Target, H/ACA ribonucleoprotein complex subunit 2: MKINEPNPKAYPLAPKELETELYNLIQAAIKQGQIRRGANEAAKALNKGRAEIIVLAADTEPIEIVLHLPLLCEDKNIPFVFVNSRSALGRACGVTRSVIALAITTDDRSPLEKQILKIRDAIEQIPI

Starting binder, a 70-residue minibinder: SEAEKAERIARKLIPIGDRLVEAMEQGEVTRDVVEAVRATAARLRGLGADRDAERIIERIRRVLEAVAAQ

Co-folded model of the target and the binder:
């Protein structure tokens, strides 16, 4: 029997309500062209100063595949958060394969600015 | 200071790179693992931790060489 628990290194983990809001934002962001899928693409977005939020999958195996991203986010002062499932993250992106990391990117003309700010604030409020 | 921040980040990043190389040495030679460890090494070089980056890259080379010999 296998127990499905989040990796303790996957901190902070989004509470259920925030996780749902993140999936809704991701779906909307895809329509606006404000998504970069993949750990490498997320790092590029961070280095270019285009990232607003980084989302990571807590069930990434091994988790170290994505752990360089939190360190880069801290350096760039960009909020990041883990969600429980790479399969769910892939579905939110509209792809059939798993997605272990993504960046939601900035766009001055986007209708998503208010939603992005709300979610950035929610991530920063996650208890230690 | 920027130098102190770079050193702090490098100290945290080195064990991440080491664990990824260890995974490769144990047989986890997937695209995601290889990409992550290469990105980690490149970041270490950008932070001034060249010796650590070179050590990690050499371990990657040895694993990939062993895989290619199979």
């Amino acid at each position: 029997m296998k127990i499905n628990e989040p990796n303790p290194k996957a901190y902070p983990l989004a509470p259920k309500e925030l996780e749902t809001e993140l999936y809704n934002l991701i779906q909307a962001a895809i329509k606006q062209g404000q998504i970069r899928r993949g750990a490498n693409e997320a790092a590029k977005a961070l280095n270019k100063g285009r990232a607003e939020i980084i989302v990571l999958a807590a069930d990434t195996e091994p988790i170290e595949i994505v752990l360089h991203l939190p360190l880069l986010c801290e350096d760039k002062n960009i909020p990041f958060v883990f969600v429980n499932s790479r399969s769910a993250l892939g579905r939110a992106c509209g792809v059939t394969r798993s997605v272990i990391a993504l960046a939601i990117t900035t766009d001055d003309r986007s209708p998503l600015e208010k939603q992005i700010l709300k979610i950035r604030d929610a991530i920063e409020q996650i208890p230690i | 200071s920027e130098a102190e921040k770079a050193e702090r980040i490098a100290r945290k990043l080195i064990p991440i790179g080491d664990r990824l190389v260890e995974a490769m040495e144990q047989g986890e030679v997937t695209r995601d693992v290889v990409e992550a460890v290469r990105a980690t090494a490149a970041r270490l070089r950008g932070l001034g931790a060249d010796r650590d980056a070179e050590r990690i890259i050499e371990r990657i080379r040895r694993v990939l060489e062993a895989v290619a010999a199979q």

The site is mostly helical. The target presents nonpolar I65, L67, L71 and L72, plus P62 from a loop, alongside polar N40 and H68 and acidic E64, E74 and D75. The binder meets this surface with its first two helices. All structures and outcomes here are computed rather than measured, so read every effect on binding as a prediction. Each step mutates the binder and is compared with the baseline, the best design up to that point.

Step 1 is K to M at position 12, in helix 1, where the lysine lies against target L71. The prediction is essentially unchanged, so the lysine stays. Methionine touches L71 too, which suggests that either long side chain can supply this contact.

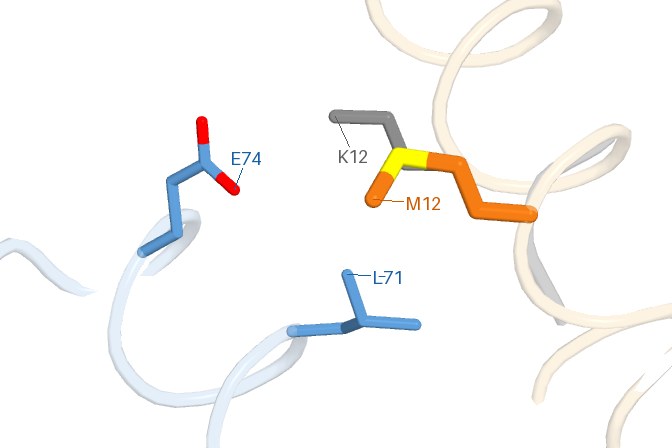
K to M at position 12 near target L71 and E74, with the old side chain gray, the new one orange and target residues blue. The close-ups each come from a single predicted structure, whose polar contacts are dashed; the description keeps to bonds found in a majority of the models.

Step 2 is A to E at position 36, a helix 2 alanine resting on target I65. It ranks far worse and is dropped. The complex cannot be modelled with confidence, but a larger, charged group is probably hard to accommodate against that isoleucine.

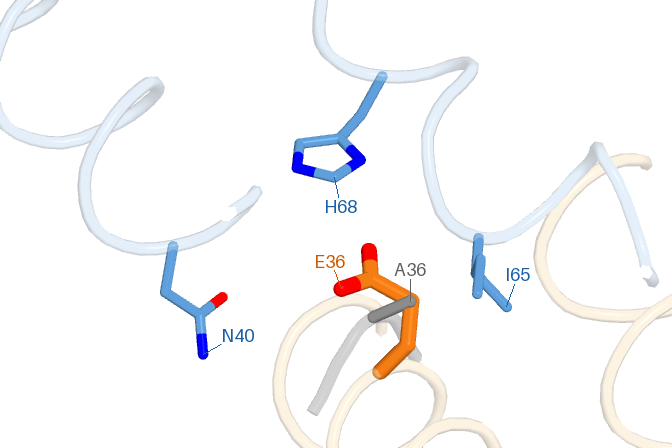
A to E at position 36, with target N40, I65 and H68.

Step 3 combines K to E at position 12 with V to I at position 33. The lysine contacts target L71, and the valine, in helix 2, contacts target P62 and I65. The pair comes out far behind in the prediction and is not kept. With two mutations and no reliable structure, this step alone cannot say which is responsible.

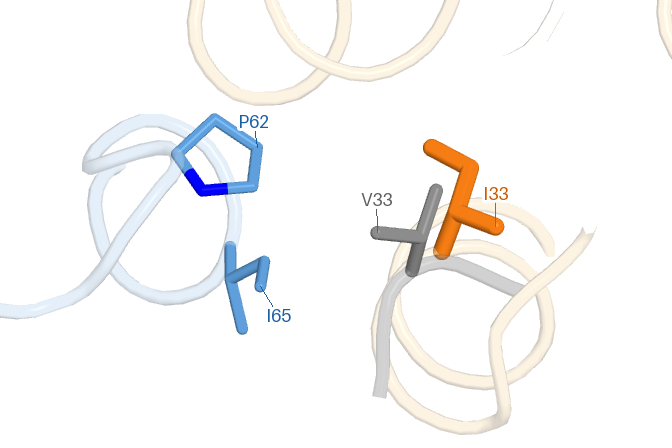
V to I at position 33, overlaid on the earlier design's pose, with target P62 and I65.

Step 4 takes V to I at position 33 alone, replacing the same valine on target P62 and I65. The predicted effect is positive, and this becomes the baseline. Isoleucine keeps both partners, and its extra carbon may fill the space better. That points to the glutamate at position 12 as the liability in step 3, at least in that sequence.

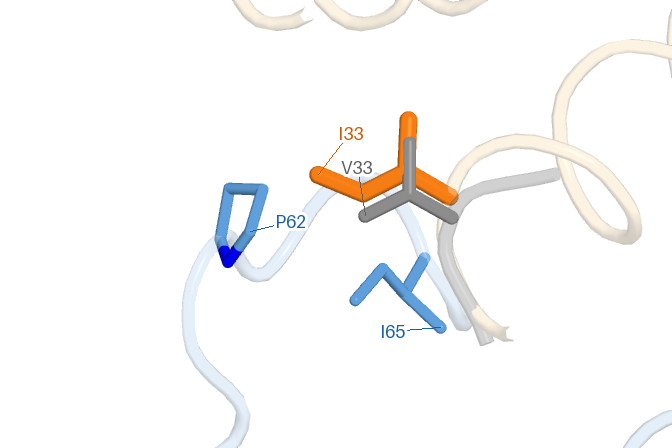
V to I at position 33, with target P62 and I65.

Step 5 pairs A to Y at position 23, in helix 1, with E to N at position 35, in helix 2. The alanine has no consistent target contact, while the glutamate hydrogen bonds to target N40. The modelled interface improves, and both mutations carry forward. Tyrosine reaches target P62, and asparagine only grazes N40. Binder R19 also loses a salt bridge to target E64 and a like-charge approach to target K9. An aromatic ring against proline is a plausible gain, but neither mutation is tested alone here.

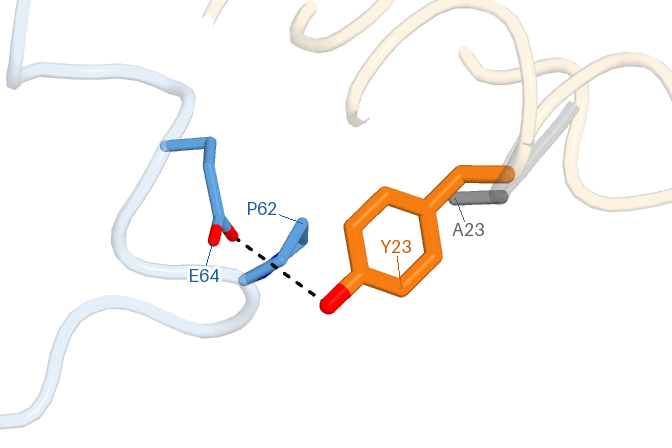
A to Y at position 23, with target P62 and E64.

Step 6 is D to V at position 32, where the helix 2 aspartate leans on target I65. This variant is predicted to bind much more weakly and is discarded. Valine still touches I65, so the contacts do not explain the drop.

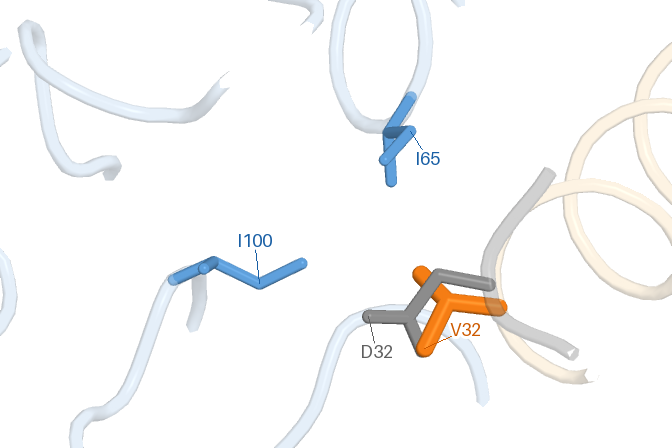
D to V at position 32, with target I65 and I100.

Step 7 makes two mutations, L to R at position 20 and A to W at position 36. The helix 1 leucine sits against target E64 and I65, and the alanine against I65. The predicted effect is strongly negative, and the baseline stands. No dependable binding arrangement emerges. Burying a charge at 20 or crowding in a large ring at 36 could each disrupt the fit around I65.

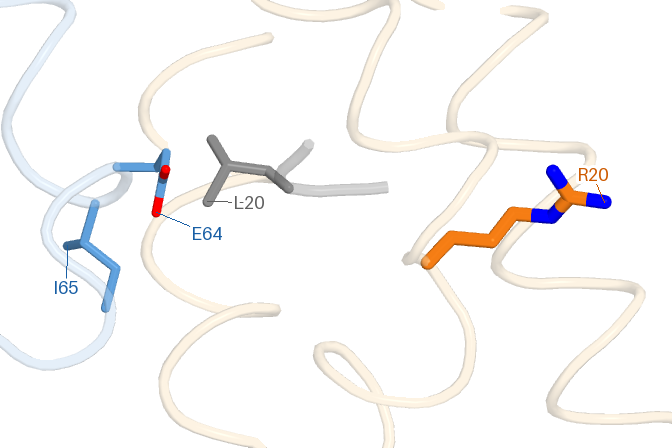
L to R at position 20, overlaid on the earlier design's pose, with target E64 and I65.

Step 8 is D to I at position 32, again replacing the aspartate beside target I65. It falls far behind in the prediction, so aspartate remains. This time the binder cannot be placed reliably. Valine and isoleucine are both nonpolar and beta-branched, so the position may need polarity or dislike that shape.

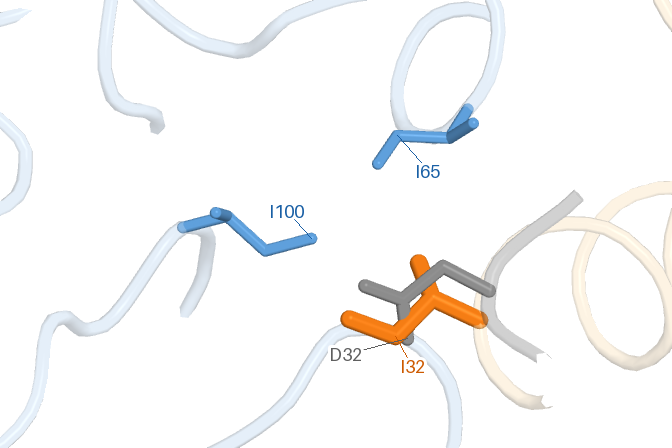
D to I at position 32, with target I65 and I100.

Step 9 is I to Y at position 33, where the isoleucine covers target P62 and I65. The modelled interface deteriorates sharply, and isoleucine is retained. Tyrosine touches the same pair, but binder A39 loses contact with target H68, while binder K5 gains a hydrogen bond to the backbone of target E74. The ring may be bulky enough to shift the whole binder.

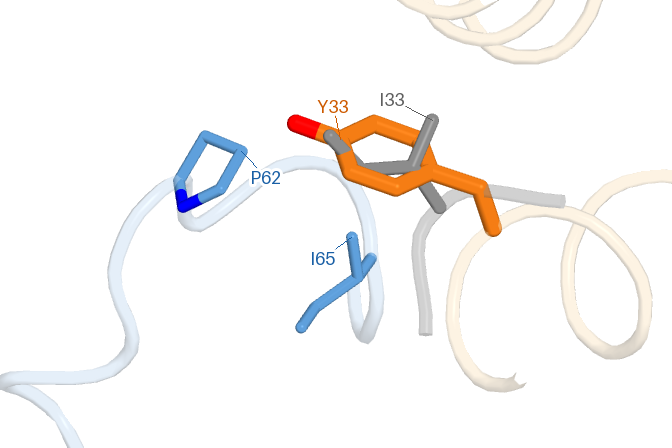
I to Y at position 33, with target P62 and I65.

Step 10 combines K to R at position 5 with K to E at position 12, both in helix 1. In the current baseline, K5 touches target D75 and hydrogen bonds to its backbone, while K12 contacts target L71 and forms a salt bridge with target E74. The variant ranks about level, and neither mutation is adopted. Arginine keeps the D75 contacts and adds a hydrogen bond to the E74 backbone. Glutamate still touches L71 but puts a negative charge near E74. Given step 3, the cost of this glutamate seems to depend on context, perhaps offset here by the arginine or the step 5 mutations.

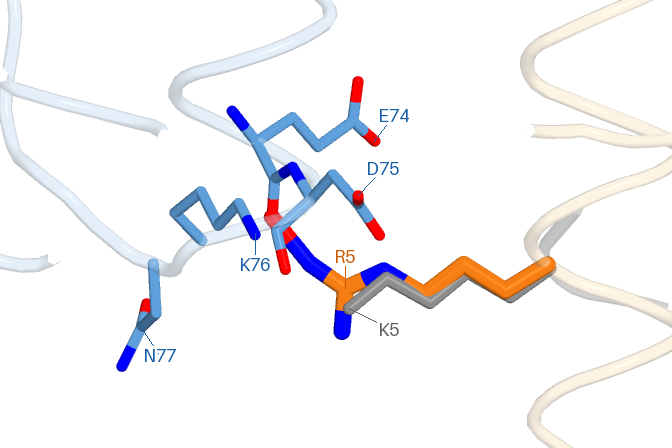
K to R at position 5, with target E74, D75, K76 and N77.

Step 11 is E to R at position 54, a helix 3 residue with no persistent target contact. The prediction hardly moves, and the baseline is unchanged. Arginine finds no partner on the target either, probably because the position is too far from the site.

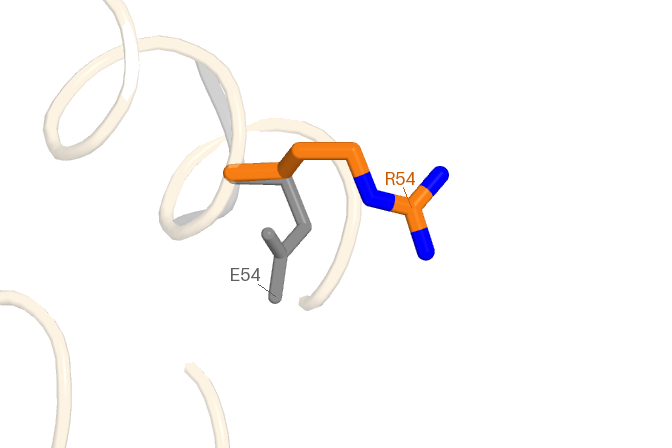
E to R at position 54, with no target residue near enough to draw.

Step 12 is Y to R at position 23, replacing the ring that lies on target P62. It ranks worse, so tyrosine stays. Arginine still touches P62 and forms a salt bridge with target E61. Binder R19 regains both its bridge to target E64 and its closeness to target K9, while binder A39 loses target H68. The ring's fit appears to be worth more than the added ion pairs.

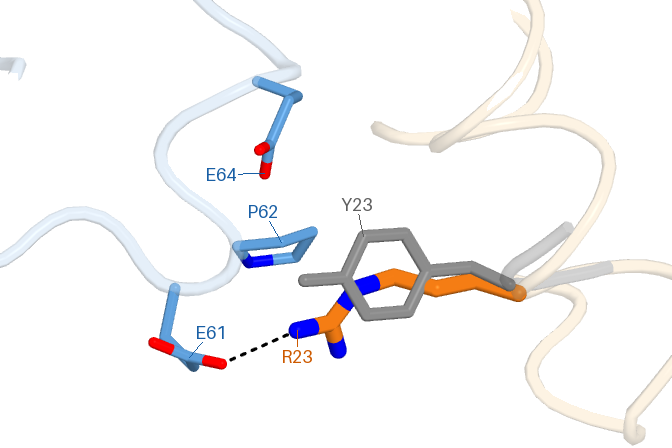
Y to R at position 23, with target E61, P62 and E64.

Step 13 is I to Y at position 16, a helix 1 isoleucine in contact with target L67. Predicted binding is much weaker, and the mutation is set aside. Tyrosine spreads across target E64, L67 and L71, but binder I9 moves from target D75 to L71, and binder K5 loses its hold on D75. The larger side chain likely gains local contacts at the expense of how the helix sits.

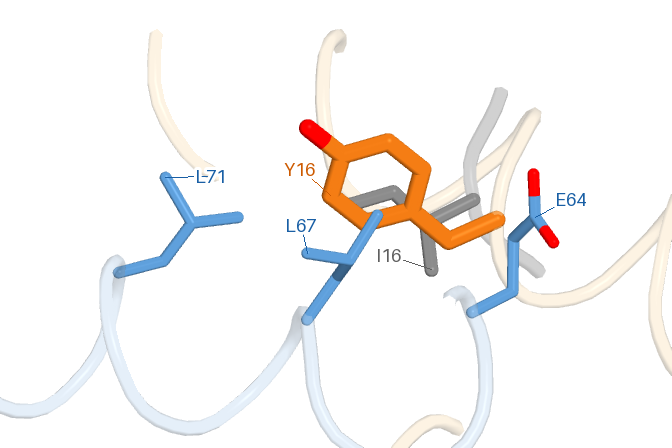
I to Y at position 16, with target E64, L67 and L71.

Step 14 is T to Q at position 40, where the helix 2 threonine just brushes target H68. The result ranks far worse and is not carried forward. Glutamine makes equally little contact with H68, while binder K5 lets go of target D75 and binder D32 of target I65. The damage may be indirect, though the local contacts do not show how.

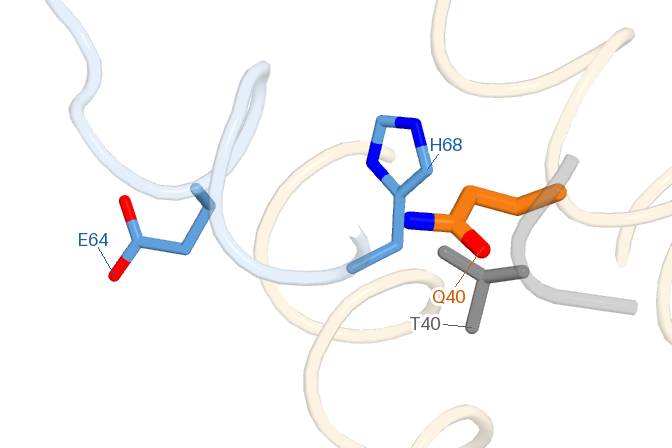
T to Q at position 40, with target E64 and H68.

Step 15 is R to E at position 43. This helix 2 arginine lies along target L72 and forms a salt bridge with target D75. The variant comes out far behind in the prediction, leaving the baseline in place. There is no trustworthy model of the complex, but repulsion between glutamate and D75 is a reasonable explanation.

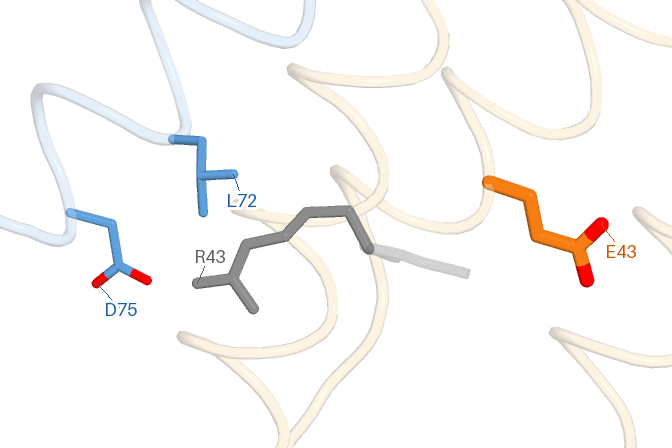
R to E at position 43, overlaid on the earlier design's pose, with target L72 and D75.

Step 16 is R to M at position 43, replacing that same arginine at target L72 and D75. It is predicted to bind much more tightly and becomes the baseline. Methionine gives up the salt bridge and nestles against target H68, L71 and L72. Binder K5 adds a hydrogen bond to the backbone of target E74, which binder I9 now also touches. A flexible nonpolar chain probably suits this leucine-rich patch better than either charge.

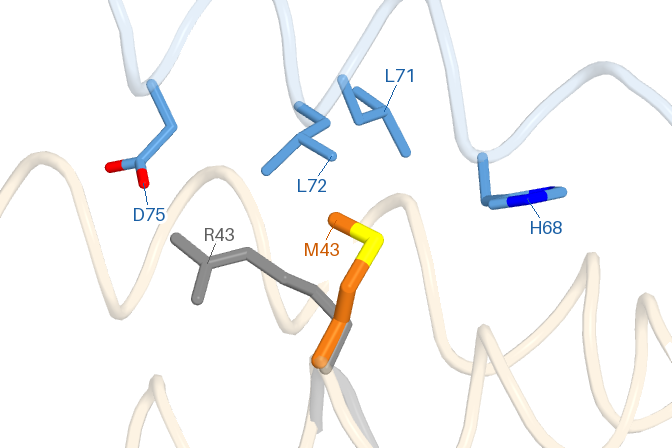
R to M at position 43, with target H68, L71, L72 and D75.

That variant is the best overall, ranking far better than the start, with a confidently predicted interface. It carries A to Y at position 23, V to I at position 33, E to N at position 35 and R to M at position 43.

Final binder: SEAEKAERIARKLIPIGDRLVEYMEQGEVTRDIVNAVRATAAMLRGLGADRDAERIIERIRRVLEAVAAQ

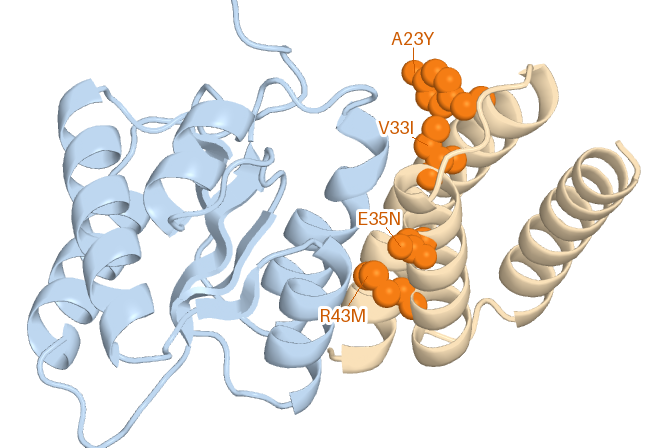
The whole final complex, with the target pale blue, the binder pale orange and side chains that differ from the start as orange spheres.

For this target, the predictions favor closely fitted nonpolar contacts along the stretch from P62 to L72. On the binder, that means methionine at 43, isoleucine at 33 and 16, and a small alanine at 36, with L13 and L20 completing the surface. Tyrosine is preferred to arginine at 23, beside target P62. Binder K5, R8 and K12 meet the target's acidic edge at E74 and D75, although the charge at 12 looks dispensable in the starting design.

The predictions also favor keeping aspartate at 32 and threonine at 40, for reasons the contacts leave unclear. They argue against tyrosine at 16 or 33, glutamate at 36 or 43, and branched nonpolar residues at 32, while glutamate at 12 is a risk that depends on the surrounding sequence.